The target is the ribonuclease P protein component from Rhodobacterales: MTPPEAPVDGKNHPGDMPPAASVCAPEPLTVLRKRSDFLKAARACRQGTSSMMVQARKRAPDEANGIRVGFTCSKKVGNAVARNRAKRRLREAARAVLPVNGQDGWDYVLIGRAEVTAARPFDLLAADLRYALRKIHGAGT

The starting design is an antibody Fv: VH: QVQLQESGPGLVKPSETLSLTCSISGVSIRSQDLSWIRQSPGKGLEWIGYIDVIMDTVYNPSLKSRLTISVDTSKNQFSLKITSVTAADTAVYYCASEEHYDFEEDEYWGQGTPVTVSS VL: EIVLTQSPATLSVSPGGRASLSCRASQSIYDGLSWYQQKPGQAPRLVIYGDSKRATDISPRFSGSRSGTDFNLTISRMQSGDFAVYFCQQSQSRHITFGQGTKLEIK

Predicted starting complex, target first:
Amino acid sequence: MTPPEAPVDGKNHPGDMPPAASVCAPEPLTVLRKRSDFLKAARACRQGTSSMMVQARKRAPDEANGIRVGFTCSKKVGNAVARNRAKRRLREAARAVLPVNGQDGWDYVLIGRAEVTAARPFDLLAADLRYALRKIHGAGT
Amino acid sequence: QVQLQESGPGLVKPSETLSLTCSISGVSIRSQDLSWIRQSPGKGLEWIGYIDVIMDTVYNPSLKSRLTISVDTSKNQFSLKITSVTAADTAVYYCASEEHYDFEEDEYWGQGTPVTVSS
Amino acid sequence: EIVLTQSPATLSVSPGGRASLSCRASQSIYDGLSWYQQKPGQAPRLVIYGDSKRATDISPRFSGSRSGTDFNLTISRMQSGDFAVYFCQQSQSRHITFGQGTKLEIK
Repeated sequence: MTPPEAPVDGKNHPGDMPPAASVCAPEPLTVLRKRSDFLKAARACRQGTSSMMVQARKRAPDEANGIRVGFTCSKKVGNAVARNRAKRRLREAARAVLPVNGQDGWDYVLIGRAEVTAARPFDLLAADLRYALRKIHGAGT
Repeated sequence: QVQLQESGPGLVKPSETLSLTCSISGVSIRSQDLSWIRQSPGKGLEWIGYIDVIMDTVYNPSLKSRLTISVDTSKNQFSLKITSVTAADTAVYYCASEEHYDFEEDEYWGQGTPVTVSS
Repeated sequence: EIVLTQSPATLSVSPGGRASLSCRASQSIYDGLSWYQQKPGQAPRLVIYGDSKRATDISPRFSGSRSGTDFNLTISRMQSGDFAVYFCQQSQSRHITFGQGTKLEIK
């Protein structure tokens, strides 16, 4: 069963997320900057939440290593301050969540929703990202 | 070269549904935030609504109960429906798109299509 | 809803002159005010966005400014192609609104 929206389920909101318990440290996050990489992710897996959309693409074996992440927010939906704040908050959530719950060799694009992304308590924002990753990775890889 | 073109009936009877389609060429609709705008005779511009790359919609509150904006990615088209039209819905209708994933401001407009609501 | 009130309704300017068009917002706007140019029989064209940033291929003769809730579009050294109707538009709110327009015509 898909878990409920994170705000009503505190089980997925640890205040301090420990590093992944593995023999190897995860690769550092790289920020996507090329339009073509965003478009490739847009054609791949996606999972919506109340505070963000997550797009995810598994790279070919001969592409760069590590986890890569991009951030967008519609220019038409809010003001520039709200869009910039939303992107900043998504970046913080990605730094907290993707090293543990992301997969090496994948691109992720986090798409902000005006007002909601900026206003949501951080624990719940991070829980939304964890939920999206569980749905993307737990269902088929 | 990105181009947008509106199409649909130019005449609609009162109480019926206005239905318009916007065809996009030169870019994938999947990368675009999409809008409908109208301009009444002798009046300024009125934003009808938009639908973004994640299919979130925002509608003009004065029209919201009568509006549907939808996207057909396989045809690279998006559409507008306004139900229960009246003479107040007579206008030139424009579709527009904005590149979502571009770090530059790229905005494209159709040429506009006149729609008259008349008995 | 954010109401945008433009003035004057019509502004007459000689070729080579300078025009200043006003847009007043009913609420504060930050980086969300745009200006559009519309010539007869054409769709609107974005001129200024983010209060003061010029759109692609727009001459530096166009400049936008903000003072509180008052916004201005200034066009220097008016050329024949600058005579049109100009609209301000706000995207501060997700419910986008336009001003009613200012017609800029040859004096």

Binder residues carry the prefix H: or L: and are numbered sequentially along each chain; target residues have no prefix. The site is largely basic. A helix bearing R35, F38, L39 and A42 combines with strand residues, including M53, Q55, T72 and I111, to form a partly nonpolar surface. Nearby lie the stretch from S74 through K75 and K76 to R83, and a loop carrying R113. All structures and binding effects described here are inferred by computation, and none has been observed. Each trial is compared with the reference, the best design up to that point.

Trial 1 makes H:E99->I / L:I96->R, in CDR-H3 and CDR-L3, and predicted binding is reduced. In the reference, H:E99 forms a salt bridge with R35 and a backbone hydrogen bond to K75, while L:I96 lies against K76. The variant cannot be placed reliably on the target. Removing an acid and adding a base plausibly both suit this positive surface poorly, but their effects cannot be separated.

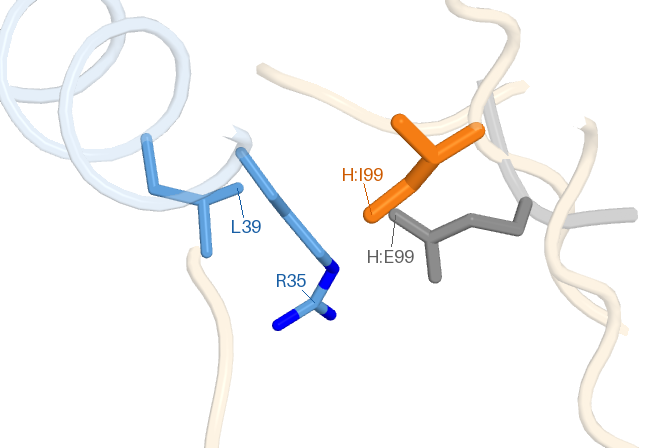
H:E99->I near R35 and L39, with the old side chain in gray, the new one in orange and target residues in blue. Each close-up shows one of several predicted models, with close polar atoms joined by dashes; some don't hold up in repeat predictions, and the text doesn't count them.

Trial 2, H:H100->Q / H:F103->P, is expected to reduce affinity. Both positions are in CDR-H3: H:H100 hydrogen-bonds to T72 and covers T72 through S74, and H:F103 rests on R33 and F38. Again no dependable binding geometry emerges. The pair removes two flat rings, and proline also constrains the backbone, so either lost packing or an altered loop could be responsible.

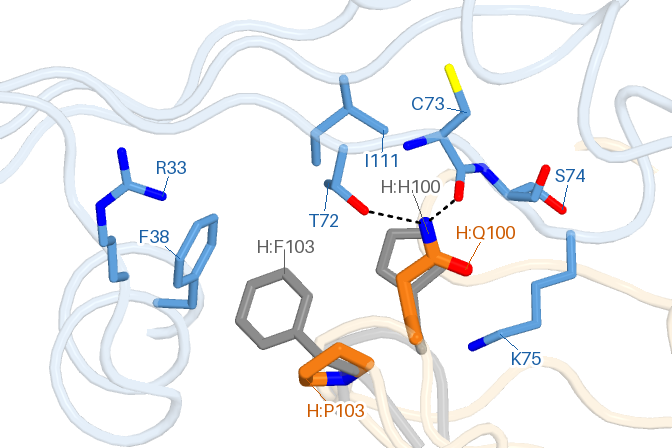
H:H100->Q / H:F103->P, with target residues including R33, F38, T72 and S74.

With H:D52->L in CDR-H2, trial 3 sends computed binding up. The aspartate only grazes S74, whereas leucine settles against K76. A lysine offers a hydrocarbon stem as well as a charge, and leucine probably exploits that stem. Elsewhere, H:R30 gains hydrogen bonds to the backbone of A42 and A44, and H:H100 reaches I111 but loses its hydrogen bond to T72; H:E98 and H:E105 lose packing with K75. This design becomes the reference.

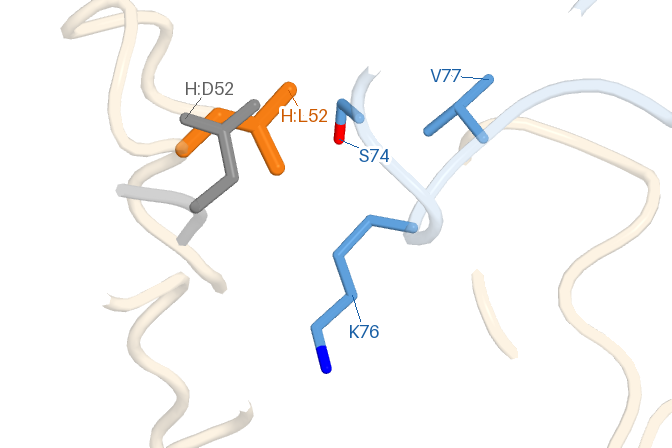
H:D52->L beside S74, K76 and V77.

Trial 4 returns to CDR-H3 with H:F103->V alone, giving a predicted loss. Phenylalanine spans R33, K34, R35 and F38, while valine makes only marginal contact with K75. H:D102 exchanges a salt bridge with K87 for one with R35, and H:I54 loses its packing with M53 and I111. A small branched side chain apparently cannot replace a ring broad enough to cover both F38 and the neighbouring basic side chains.

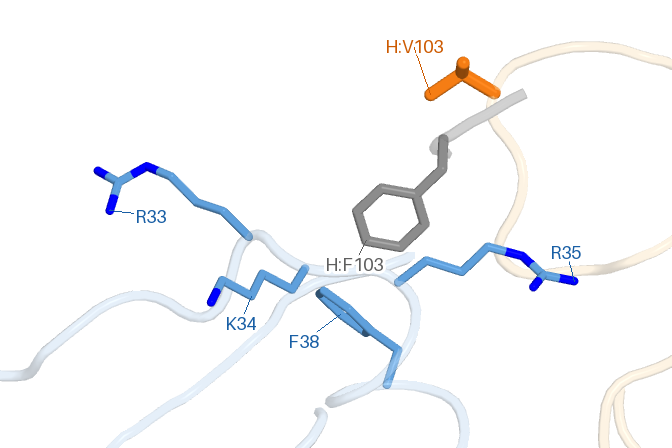
H:F103->V with R33, K34, R35 and F38.

In trial 5, H:I54->S in CDR-H2, predicted binding is improved. Isoleucine sits against M53, I111 and R113, which serine merely brushes, so the local contacts do not explain the gain. However, H:D56 now lies against R113 and hydrogen-bonds to the backbone of A114, and L:R94 forms a salt bridge with E115. The smaller residue may let the binder settle closer to this target loop, even though the H:H100 contact with I111 and the H:D102 bridge to K87 are lost. The edit is carried forward.

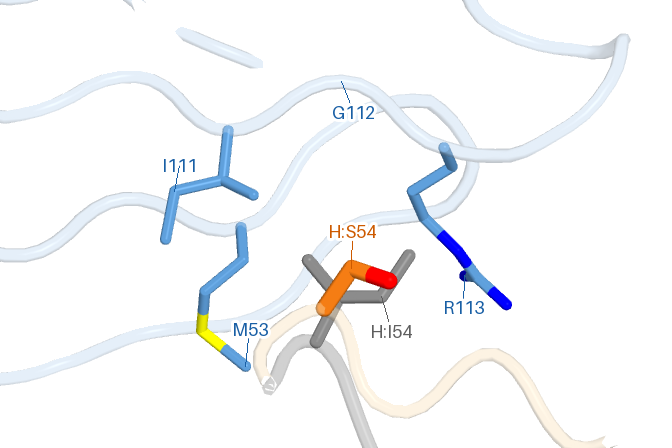
H:I54->S beside M53, I111, G112 and R113.

Trial 6 makes H:D56->Y, also in CDR-H2, and the predicted effect is strongly negative. The aspartate pairs with the charge of R113 and hydrogen-bonds to the A114 backbone. With tyrosine, the modelled complex has no trustworthy arrangement. A bulky neutral ring cannot form the salt bridge and may also crowd the loop, which suggests that a compact acid is important here.

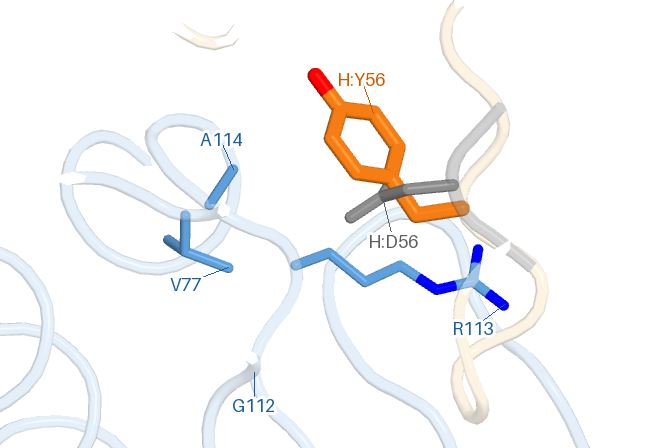
H:D56->Y with V77, G112, R113 and A114.

Trial 7 combines H:Y101->H / L:I96->S, in CDR-H3 and CDR-L3, and predicted binding is essentially unchanged. Tyrosine contacts F38, L39, A42 and T72 and hydrogen-bonds to Q55; the smaller histidine retains only F38. Serine gives up the isoleucine's contact with K76. Meanwhile L:D31 gains packing with N79, a hydrogen bond to the A80 backbone and a salt bridge with R83. These may offset the losses, so the result does not establish that either original residue is dispensable. The reference stays.

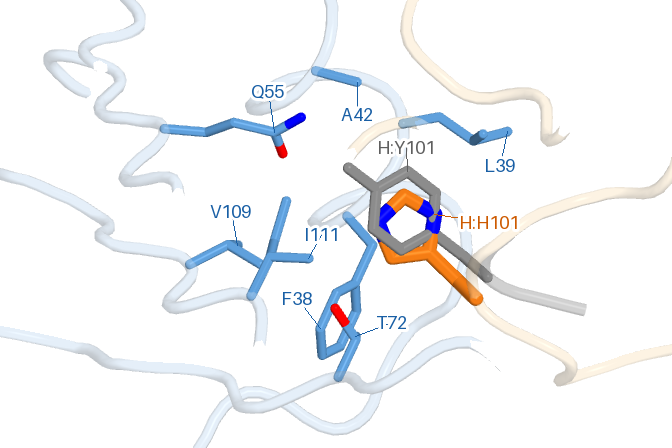
H:Y101->H, with target residues including F38, L39, A42, Q55 and T72.

Trial 8 revisits CDR-H2 with H:L52->A, and computed binding goes down. Leucine now contacts both S74 and K76, whereas alanine scarcely reaches S74. A new hydrogen bond from H:Y50 to the K76 backbone does not make up the difference. Since leucine outperforms both aspartate and alanine, its advantage probably comes from nonpolar bulk reaching K76, beyond simply removing a charge.

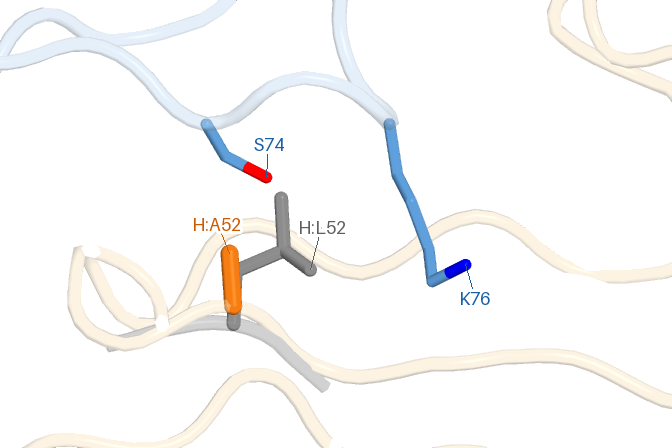
H:L52->A beside S74 and K76.

Trial 9, H:V58->S / L:Q92->E, is expected to enhance affinity. Neither residue at H:58, in CDR-H2, engages the target consistently. In CDR-L3, the glutamine has no lasting contact in the reference, but glutamate hydrogen-bonds to N79. L:Y30 also comes to rest against N79 and V81, and H:Y50 bonds to the K76 backbone, while the L:R94 bridge to E115 and the H:H100 contact with C73 disappear. A carboxylate is a good acceptor for an asparagine amide and suits the basic surroundings, but neither edit is tested alone. Both enter the reference.

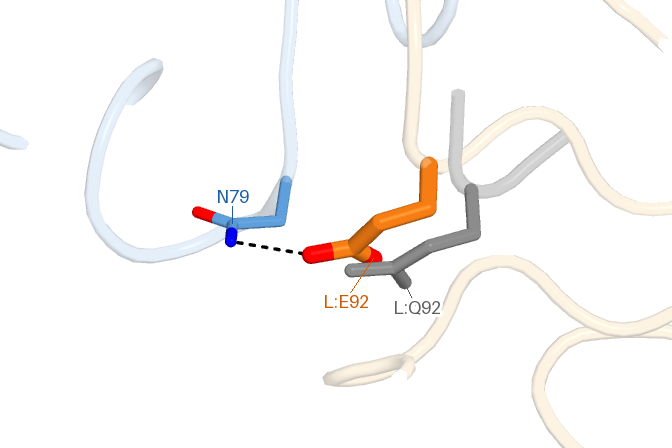
L:Q92->E beside N79.

Trial 10 makes H:E98->D in CDR-H3, with no appreciable change in computed binding. Both acids form a salt bridge with K76. The flexible lysine can presumably accommodate a partner one methylene shorter, and the reference keeps glutamate.

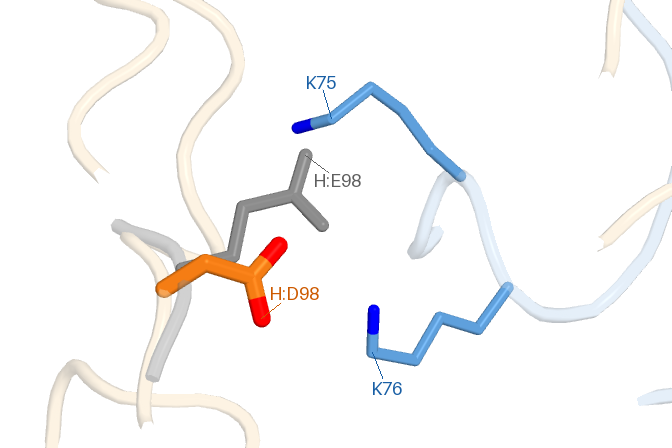
H:E98->D with K75 and K76.

For L:S91->T in CDR-L3, trial 11, the predicted effect is neutral. Serine has no persistent partner, and threonine just skims K75, while L:I96 regains packing with K76. The extra methyl group seems to be tolerated without adding much, and the edit is not retained.

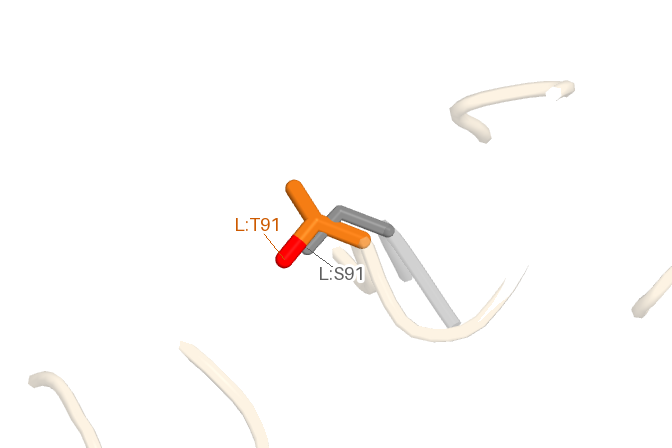
L:S91->T, with no target residue close enough to be drawn.

Trial 12 introduces L:Y30->D in CDR-L1, and predicted binding is reduced. Tyrosine lies across N79, A80 and V81, but aspartate keeps only a slight contact with N79. The neighbouring L:D31 also loses its hydrogen bond to the A80 backbone. This patch is uncharged and partly nonpolar, so a broad ring probably serves it better than an acid, despite the positive charge of the site as a whole.

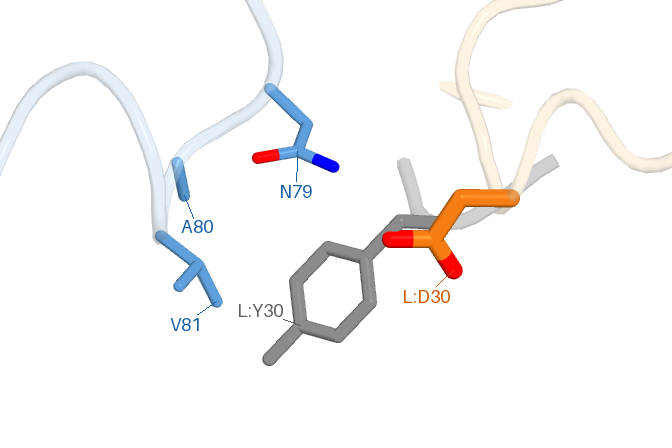
L:Y30->D beside N79, A80 and V81.

Trial 13 joins H:Y50->K / H:H100->T, in CDR-H2 and CDR-H3, and gives a large predicted loss. Lysine still touches K76, but lacks the tyrosine's hydrogen bond to its backbone and brings two positive charges together. Threonine makes a backbone hydrogen bond to T72 but loses the histidine's packing with T72 and S74. L:Y30 parts from V81 and L:E92 loses its bond to N79, although salt bridges form between H:E98 and K75 and between H:D102 and K87. Repulsion and lost packing are both plausible causes, and their shares are unknown.

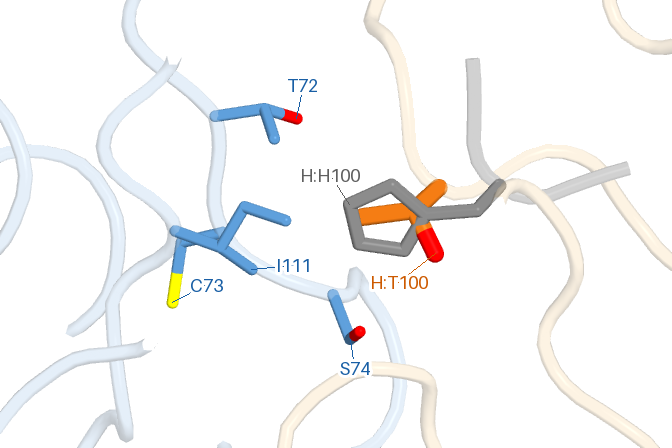
H:H100->T with T72, C73, S74 and I111.

Trial 14 makes L:I96->L in CDR-L3, leaving predicted binding about the same. Isoleucine is only at the edge of K76 in the reference, and leucine has no consistent contact. Exchanging these isomers seems to matter little at so peripheral a position, and the reference is kept.

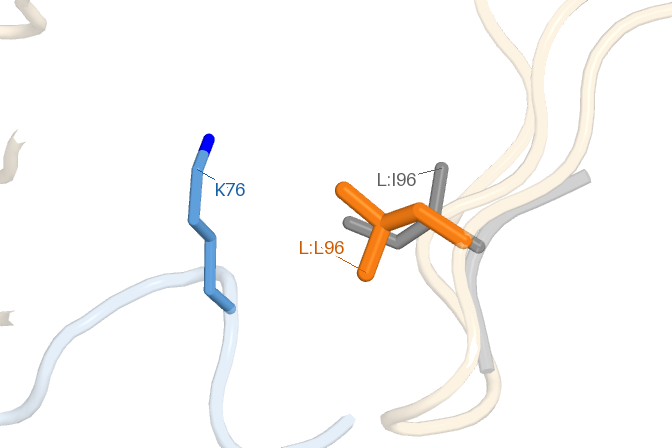
L:I96->L near K76.

The best design overall is that of trial 9, which carries H:D52->L / H:I54->S / H:V58->S / L:Q92->E. Its predicted binding is far better than that of the starting design, and its interface is modelled with confidence.

Its sequence is: VH: QVQLQESGPGLVKPSETLSLTCSISGVSIRSQDLSWIRQSPGKGLEWIGYILVSMDTSYNPSLKSRLTISVDTSKNQFSLKITSVTAADTAVYYCASEEHYDFEEDEYWGQGTPVTVSS VL: EIVLTQSPATLSVSPGGRASLSCRASQSIYDGLSWYQQKPGQAPRLVIYGDSKRATDISPRFSGSRSGTDFNLTISRMQSGDFAVYFCQQSESRHITFGQGTKLEIK

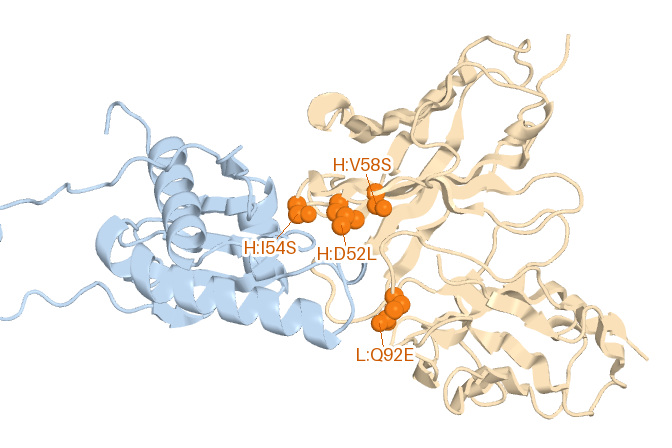
The whole final complex, with the target in pale blue, the binder in pale orange and the side chains that differ from the start as orange spheres.

The predictions favor a binder that pairs well-placed acids with broad packing side chains. The clearest case for an acid is H:D56, facing R113 and the A114 backbone. H:E99 with R35, H:E105 with K75 and L:E92 with N79 complete the polar network, though their individual contributions are not isolated, and either glutamate or aspartate serves at H:98 opposite K76. For packing, single edits support leucine at H:52 against K76, an aromatic ring at H:103 against R35 and F38, and another at L:30 across N79 through V81. A small serine is preferred to isoleucine at H:54. H:Y50, H:H100 and H:Y101 also make substantial contacts, but are changed only in pairs, and the pair containing H:Y101->H is tolerated. Conservative changes at L:91 and L:96 make little difference.

The predictions argue against shrinking H:52 or H:103, putting a bulky neutral residue at H:56, and placing an acid at L:30. More tentatively, they disfavor adding positive charge beside K76. Even on this basic target, negative charge appears most useful where it meets a specific partner, while lysine and arginine stems and uncharged patches call for nonpolar or aromatic cover.